Binder design at the active site of an L,D-transpeptidase

A cysteine is the signature residue of this site, as it is the nucleophile that L,D-transpeptidases use to cross-link bacterial cell walls. The target here is an L,D-transpeptidase from Cyanobacteriota, possibly just one domain of it, and the binder is a 68-residue miniprotein. All structures and outcomes come from a structure prediction model, so real binding may differ.

Target sequence: MAVLLLGVEGSGMGGTPKPDDLPTTLYQTAKPTRSKLVRAVDSQYHLLVDLSDRRVYLYEGKKQKKSYPVSIGQPGWETPTGSFKVTRMDEHPVWQQPITGVIVHPGMANPLGDRWIGFWTDGSSYIGFHGTPDEAQVGLAISHGCLRMRNSDIRQIYDLVGIGTPVKVQK

Starting binder: MTEEERERRERLRREVRELRREVLELAEEKPPDGLDEFAPPPFVNPNSEKGLQALFRYFAFVREKLRQ

Here is the predicted structure of the unmutated complex.
Amino acid sequence: MAVLLLGVEGSGMGGTPKPDDLPTTLYQTAKPTRSKLVRAVDSQYHLLVDLSDRRVYLYEGKKQKKSYPVSIGQPGWETPTGSFKVTRMDEHPVWQQPITGVIVHPGMANPLGDRWIGFWTDGSSYIGFHGTPDEAQVGLAISHGCLRMRNSDIRQIYDLVGIGTPVKVQK
Amino acid sequence: MTEEERERRERLRREVRELRREVLELAEEKPPDGLDEFAPPPFVNPNSEKGLQALFRYFAFVREKLRQ
Repeated sequence: MAVLLLGVEGSGMGGTPKPDDLPTTLYQTAKPTRSKLVRAVDSQYHLLVDLSDRRVYLYEGKKQKKSYPVSIGQPGWETPTGSFKVTRMDEHPVWQQPITGVIVHPGMANPLGDRWIGFWTDGSSYIGFHGTPDEAQVGLAISHGCLRMRNSDIRQIYDLVGIGTPVKVQK
Repeated sequence: MTEEERERRERLRREVRELRREVLELAEEKPPDGLDEFAPPPFVNPNSEKGLQALFRYFAFVREKLRQ
């Protein structure tokens, strides 16, 4: 579980949450640019995730432009299938370790890597694409539902897609 | 929300907290290897029953890994 936490940067000594506190949100450390939001509304790109291939395909209309390997959810933690849209984009996300509660800022210790692109929720859990500091594991069915990408790969799609970009996930 | 749903959620919250505490104790004895095995879904709302269920499954998974 990765949690975005808003507004916690005020602690000068990096306060540690109490062990019995449950994490609630991931911290957003960067805003999307206005140019990305405008392009995203008008974008003709869409994403197709093929879970059997363990790849994401970037399309412009009917033309496949690029594809990238992704890690997918492991058995019992399957990545949801269906038709979705990008609903959230974060550069350099902050992560809260769900066991210890420790706030992990961007860097080599942060399992979300360089970018977050969210597209799925059931109101209680959220799934998306994110980077990783451990790129040797990209392409494996090892996650708890999210789609992990090499940092350079997710940066490329991050620059081309935006809020509202269609995301289809198929088996 | 019915009283039954509220009570079920509160029982589950207590169970999740207890399971997390067990995981923390095990992790202090056998620190987890690699962050990927402990990376849950990015957004979980611990105030909902479904969020608590996801946390329970995650902490149970981690506990099993640490016991190996």

The binder meets the target with three helices and a long loop between the second and third. Each step changes the running best, which is initially the starting design, and is compared with it.

The first step makes two changes in helix 3, R57I and V62A, and scores below the starting design. R57 hydrogen-bonds to the backbone of target G76 and lies against target W77, while V62 rests on target I99. The variant cannot be placed reliably. Isoleucine has no side-chain donor and alanine has less reach than valine, so either loss could be responsible.

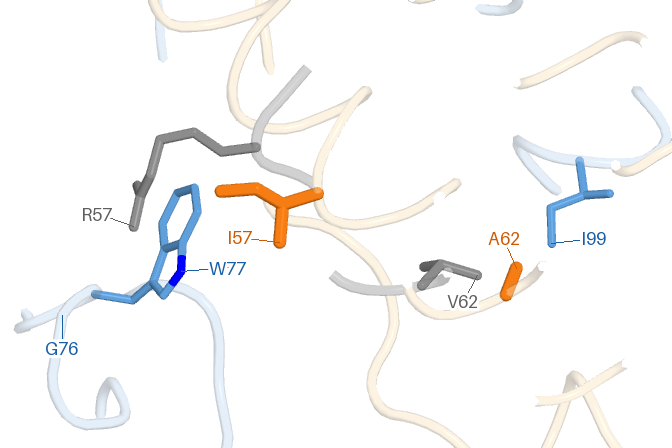
R57I and V62A near target G76, W77 and I99, with old side chains gray, new ones orange and target residues blue. Only one of the repeated predictions is pictured each time, with dashes for its possible hydrogen bonds; a bond that most other predictions lack is treated as absent in the text.

L35I, in helix 2, scores level with the running best and is not kept. Leucine contacts target A109 and P111, whereas isoleucine contacts target I99. Trading one nonpolar contact for another appears to be neutral here.

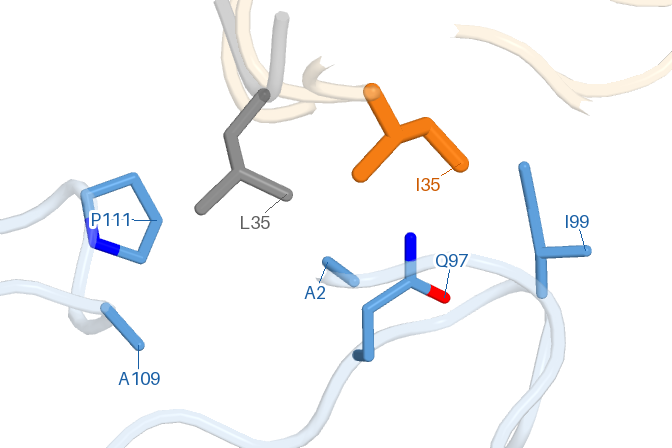
L35I with target I99, A109 and P111.

The loop changes F43I and S48T together are expected to enhance affinity, and the variant becomes the running best. Like phenylalanine, I43 sits against target L26, W116 and Y126 and shares a backbone hydrogen bond with Y126. T48 keeps the hydrogen bond that serine makes to target S124. The binder shifts its pose, perhaps because β-branched residues favor an extended backbone, but these unchanged partners do not explain the gain or single out either change.

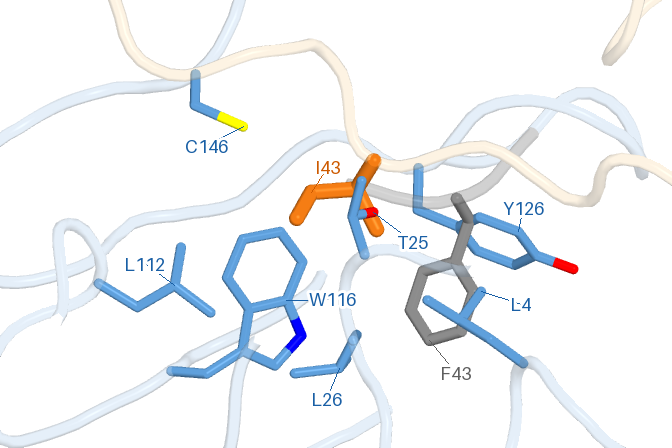
F43I with target L26, W116 and Y126.

F61E, in helix 3, scores far below the running best. Phenylalanine only grazes target H144, yet with glutamate the model finds no dependable placement for the binder. So small a contact does not account for so large a drop.

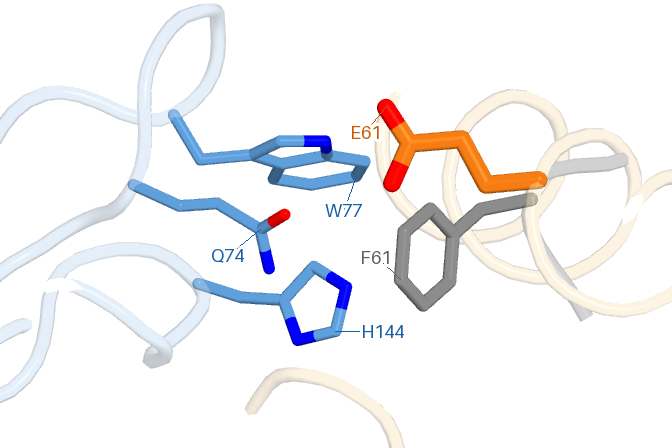
F61E, with the variant laid onto the earlier design's pose, beside target Q74, W77 and H144.

Pairing I43M in the loop with Y58R in helix 3 is expected to reduce affinity sharply. I43 occupies the patch formed by target L26, W116 and Y126, and Y58 lies against target P98, I99 and H144. The variant's pose is uncertain. Methionine is more flexible than isoleucine and arginine brings charge to a largely nonpolar surface, and either might unsettle the interface.

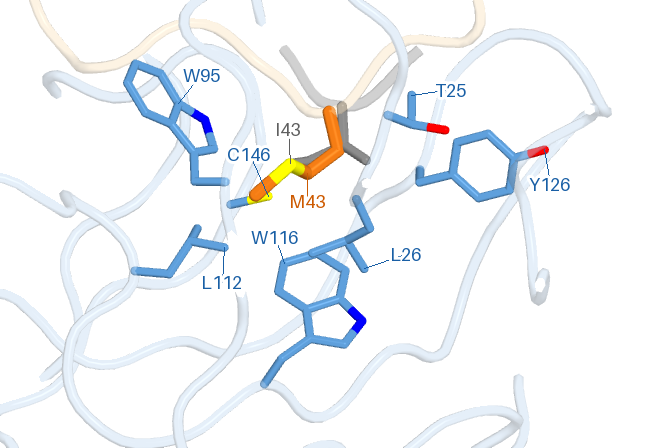
I43M with target L26, W116 and Y126.

With A39I in the loop, the score is essentially unchanged, and the running best stands. Alanine brushes target I142, H144 and R148, and isoleucine brushes only R148. Elsewhere, binder N45 gains a hydrogen bond to the backbone of target G123 and binder A54 meets target W77, with no net benefit. The added bulk seems to find little to grip.

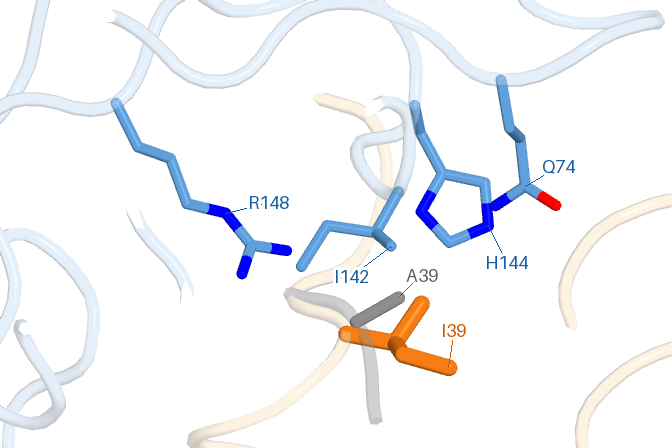
A39I with target I142, H144 and R148.

P42E, also in the loop, scores below the running best. Proline nestles against target W77 and H144, and its backbone hydrogen-bonds to target T25. The glutamate variant has no trustworthy pose. Proline probably both restrains the loop and offers a compact nonpolar face to the two rings.

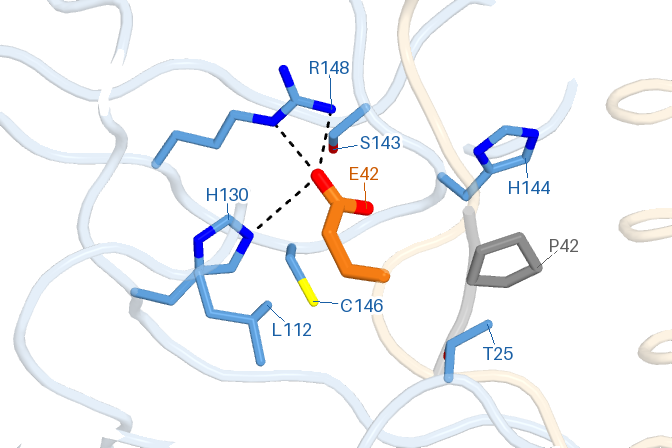
P42E with target T25, H144 and C146.

Changing helix 3 with L55T leaves predicted affinity about where it is, and the change is dropped. Leucine makes only glancing contact with target P98, and threonine has no consistent partner. Binder R20 also loses its hydrogen bond to the P98 backbone, without evident cost. Position 55 looks peripheral.

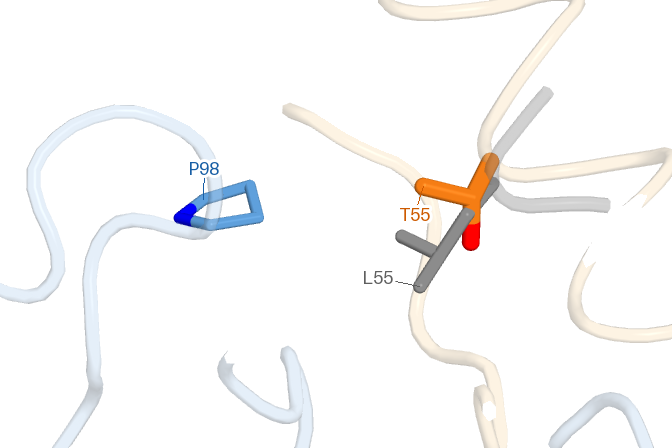
L55T with target P98.

The loop change P41A scores above the running best and is carried forward. Proline contacts target W95 and P98, while alanine keeps P98 and meets target M1 and A2. Its neighbors gain too: binder A39 settles against target W95 and P111, and binder P40 against target L112. Removing this ring may free the loop to fit the surface more closely.

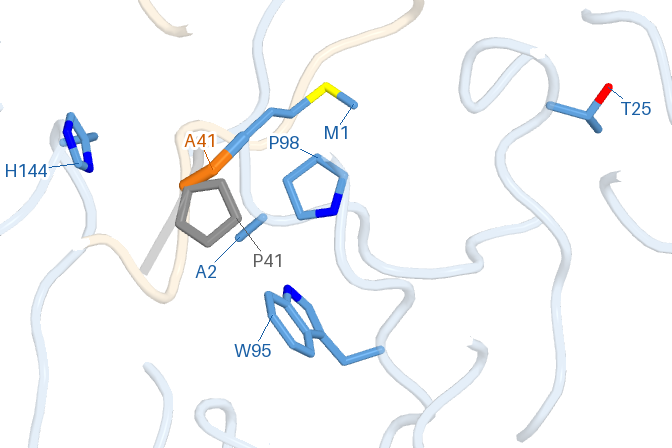
P41A with target M1, A2, W95 and P98.

R20H in helix 1 and F59Q in helix 3 together bring a large fall in expected affinity. Arginine hydrogen-bonds to the backbone of target P98 and I99, but the shorter histidine only leans on I99. Phenylalanine covers both of those residues, and glutamine just I99. The pose moves, and binder L24, L35 and A39 lose contact with target T100, I99 and W95, respectively. Both changes loosen the hold on the same target loop, so their effects cannot be separated.

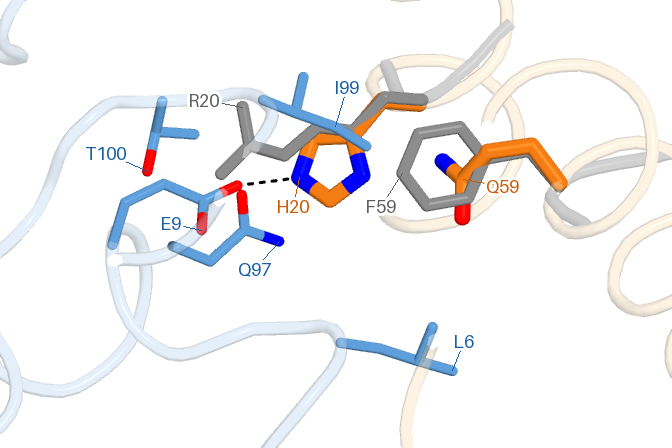
R20H and F59Q, with the old binder laid onto the new pose, near target Q97, I99 and T100.

Next comes P40G in the loop, which scores below the running best. The proline ring sits against target P111, L112 and H130, and glycine retains only the backbone hydrogen bond to target H144. Binder L35 and A39 also part from target I99 and W95. New contacts from binder F38 to target I99 and binder F61 to target H144 do not compensate. The likely costs are an emptied pocket and a floppier loop.

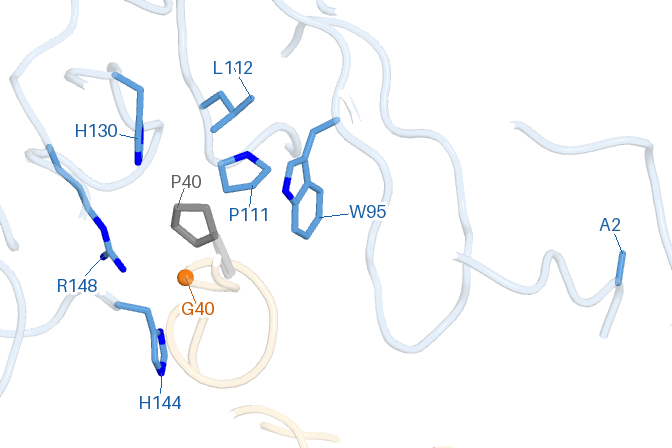
P40G with target P111, L112, H130 and H144.

A variant with the loop changes I43G and N47D scores far below the running best. I43 now contacts target A2, L4, W116 and Y126 and pairs with the Y126 backbone, while N47 has no lasting partner. The model cannot settle on a placement for the variant. Stripping the side chain from position 43 is the more obvious suspect, though the new charge at 47 may contribute.

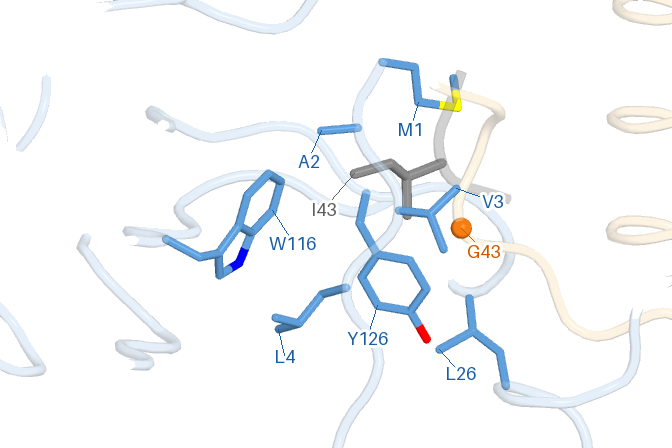
I43G with target A2, L4, W116 and Y126.

F61E returns, this time on the design carrying A41, and is expected to enhance affinity greatly. It becomes the running best. Where phenylalanine skims target Q74 and H144, glutamate hydrogen-bonds to target W77 and H144 and lies along W77. A carboxylate suits the NH groups of these rings. Binder N45 also gains a bond to the backbone of target G123, and binder A54 and R57 close in on target W77 and G76. Only P41A distinguishes this variant from the earlier F61E one, which suggests that glutamate's benefit depends on how the loop sits.

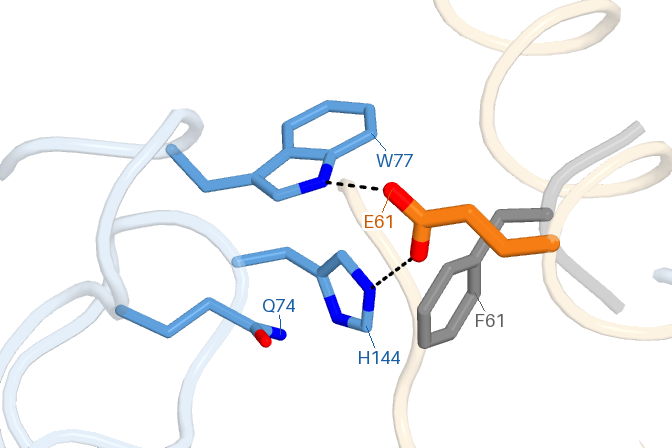
F61E with target Q74, W77 and H144.

P42S, in the loop, is expected to reduce affinity steeply. Proline fits against target W77 and H144, whereas serine makes only faint contact with target Y126, H144 and C146. Binder R20, A39 and P40 lose hydrogen bonds to target P98, R148 and W95, respectively, although binder A41 reaches target H130 and binder Y58 reaches P98. As with glutamate, a polar replacement seems unable to supply the shape and stiffness of proline.

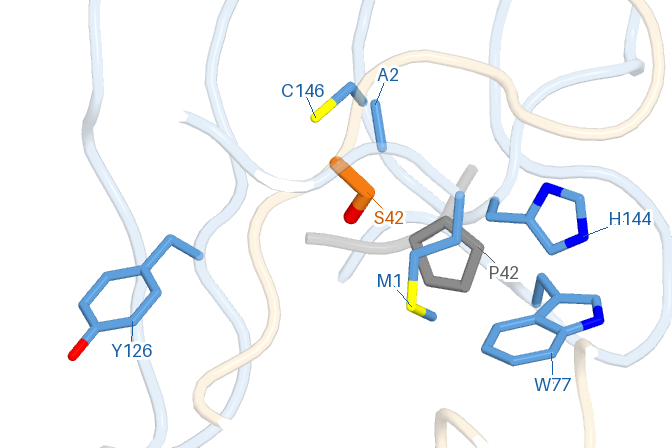
P42S with target W77, Y126, H144 and C146.

Two methionines, A39M in the loop and Y58M in helix 3, put the design far below the running best. M39 keeps alanine's contacts with target W95 and P111 and its backbone bond to target R148, and adds target Q97. M58 keeps tyrosine's contacts with target W77 and H144 and adds target P98. However, binder P40, which now touches R148, loses its backbone bond to W95, and binder R20 loses its bond to P98. The longer list of partners is no help, and the contacts do not show which change is responsible.

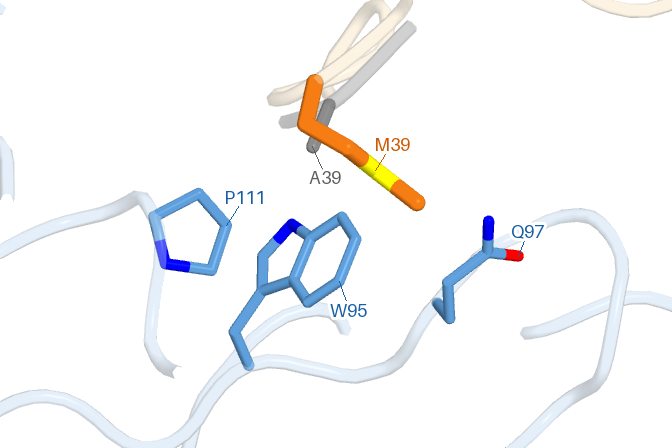
A39M with target W95, Q97 and P111.

The loop change N45D scores below the running best. Asparagine hydrogen-bonds to the backbone of target G123, rests on target S124 and pairs with the S124 backbone. Aspartate keeps only the pairing, plausibly because it lacks an amide to donate to a backbone carbonyl. Binder P40 also moves away from target W95 toward target H144 and R148.

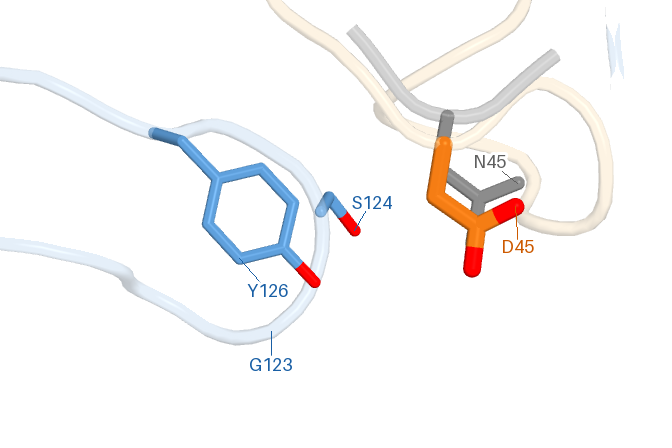
N45D with target G123, S124 and Y126.

The best design overall carries P41A, F43I, S48T and F61E. It scores far above the starting design, and its interface is modelled with confidence.

Final binder: MTEEERERRERLRREVRELRREVLELAEEKPPDGLDEFAPAPIVNPNTEKGLQALFRYFAEVREKLRQ

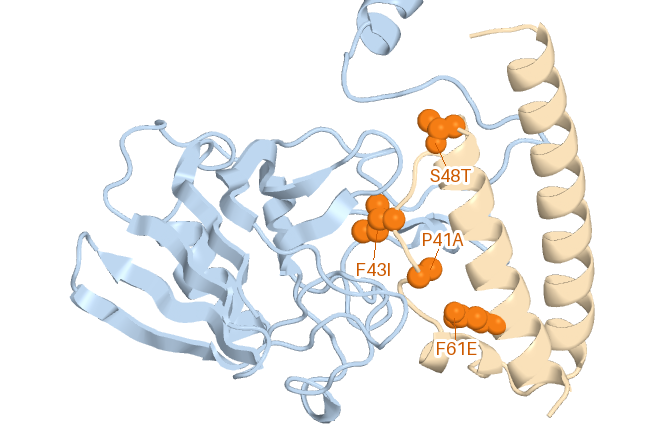
The whole final complex, with the target pale blue, the binder pale orange and side chains that differ from the start as orange spheres.

The predictions favor a binder whose loop follows the target closely. They favor proline at 40, against target W95, P111, L112 and H130, and proline at 42, against target W77 and H144, with a small alanine between them. Position 43 carries a hydrophobic side chain against target W116 and Y126, and its backbone pairs with Y126. Asparagine at 45 and a hydroxyl at 48 hold target G123 and S124.

On the helices, the favored design has glutamate at 61 accepting hydrogen bonds from target W77 and H144, a benefit seen only with A41. R20 and R57 bond to the target backbone, Y58 meets target W77 and H144, and nonpolar V23, L24, L35, F59 and V62 surround target I99. Changes at 20, 57, 58, 59 and 62 are tried only in pairs, so their individual weight is uncertain. The predictions argue against glycine at 40, polar replacements at 42 and aspartate at 45, and show nothing to gain from isoleucine at 35 or 39 or threonine at 55.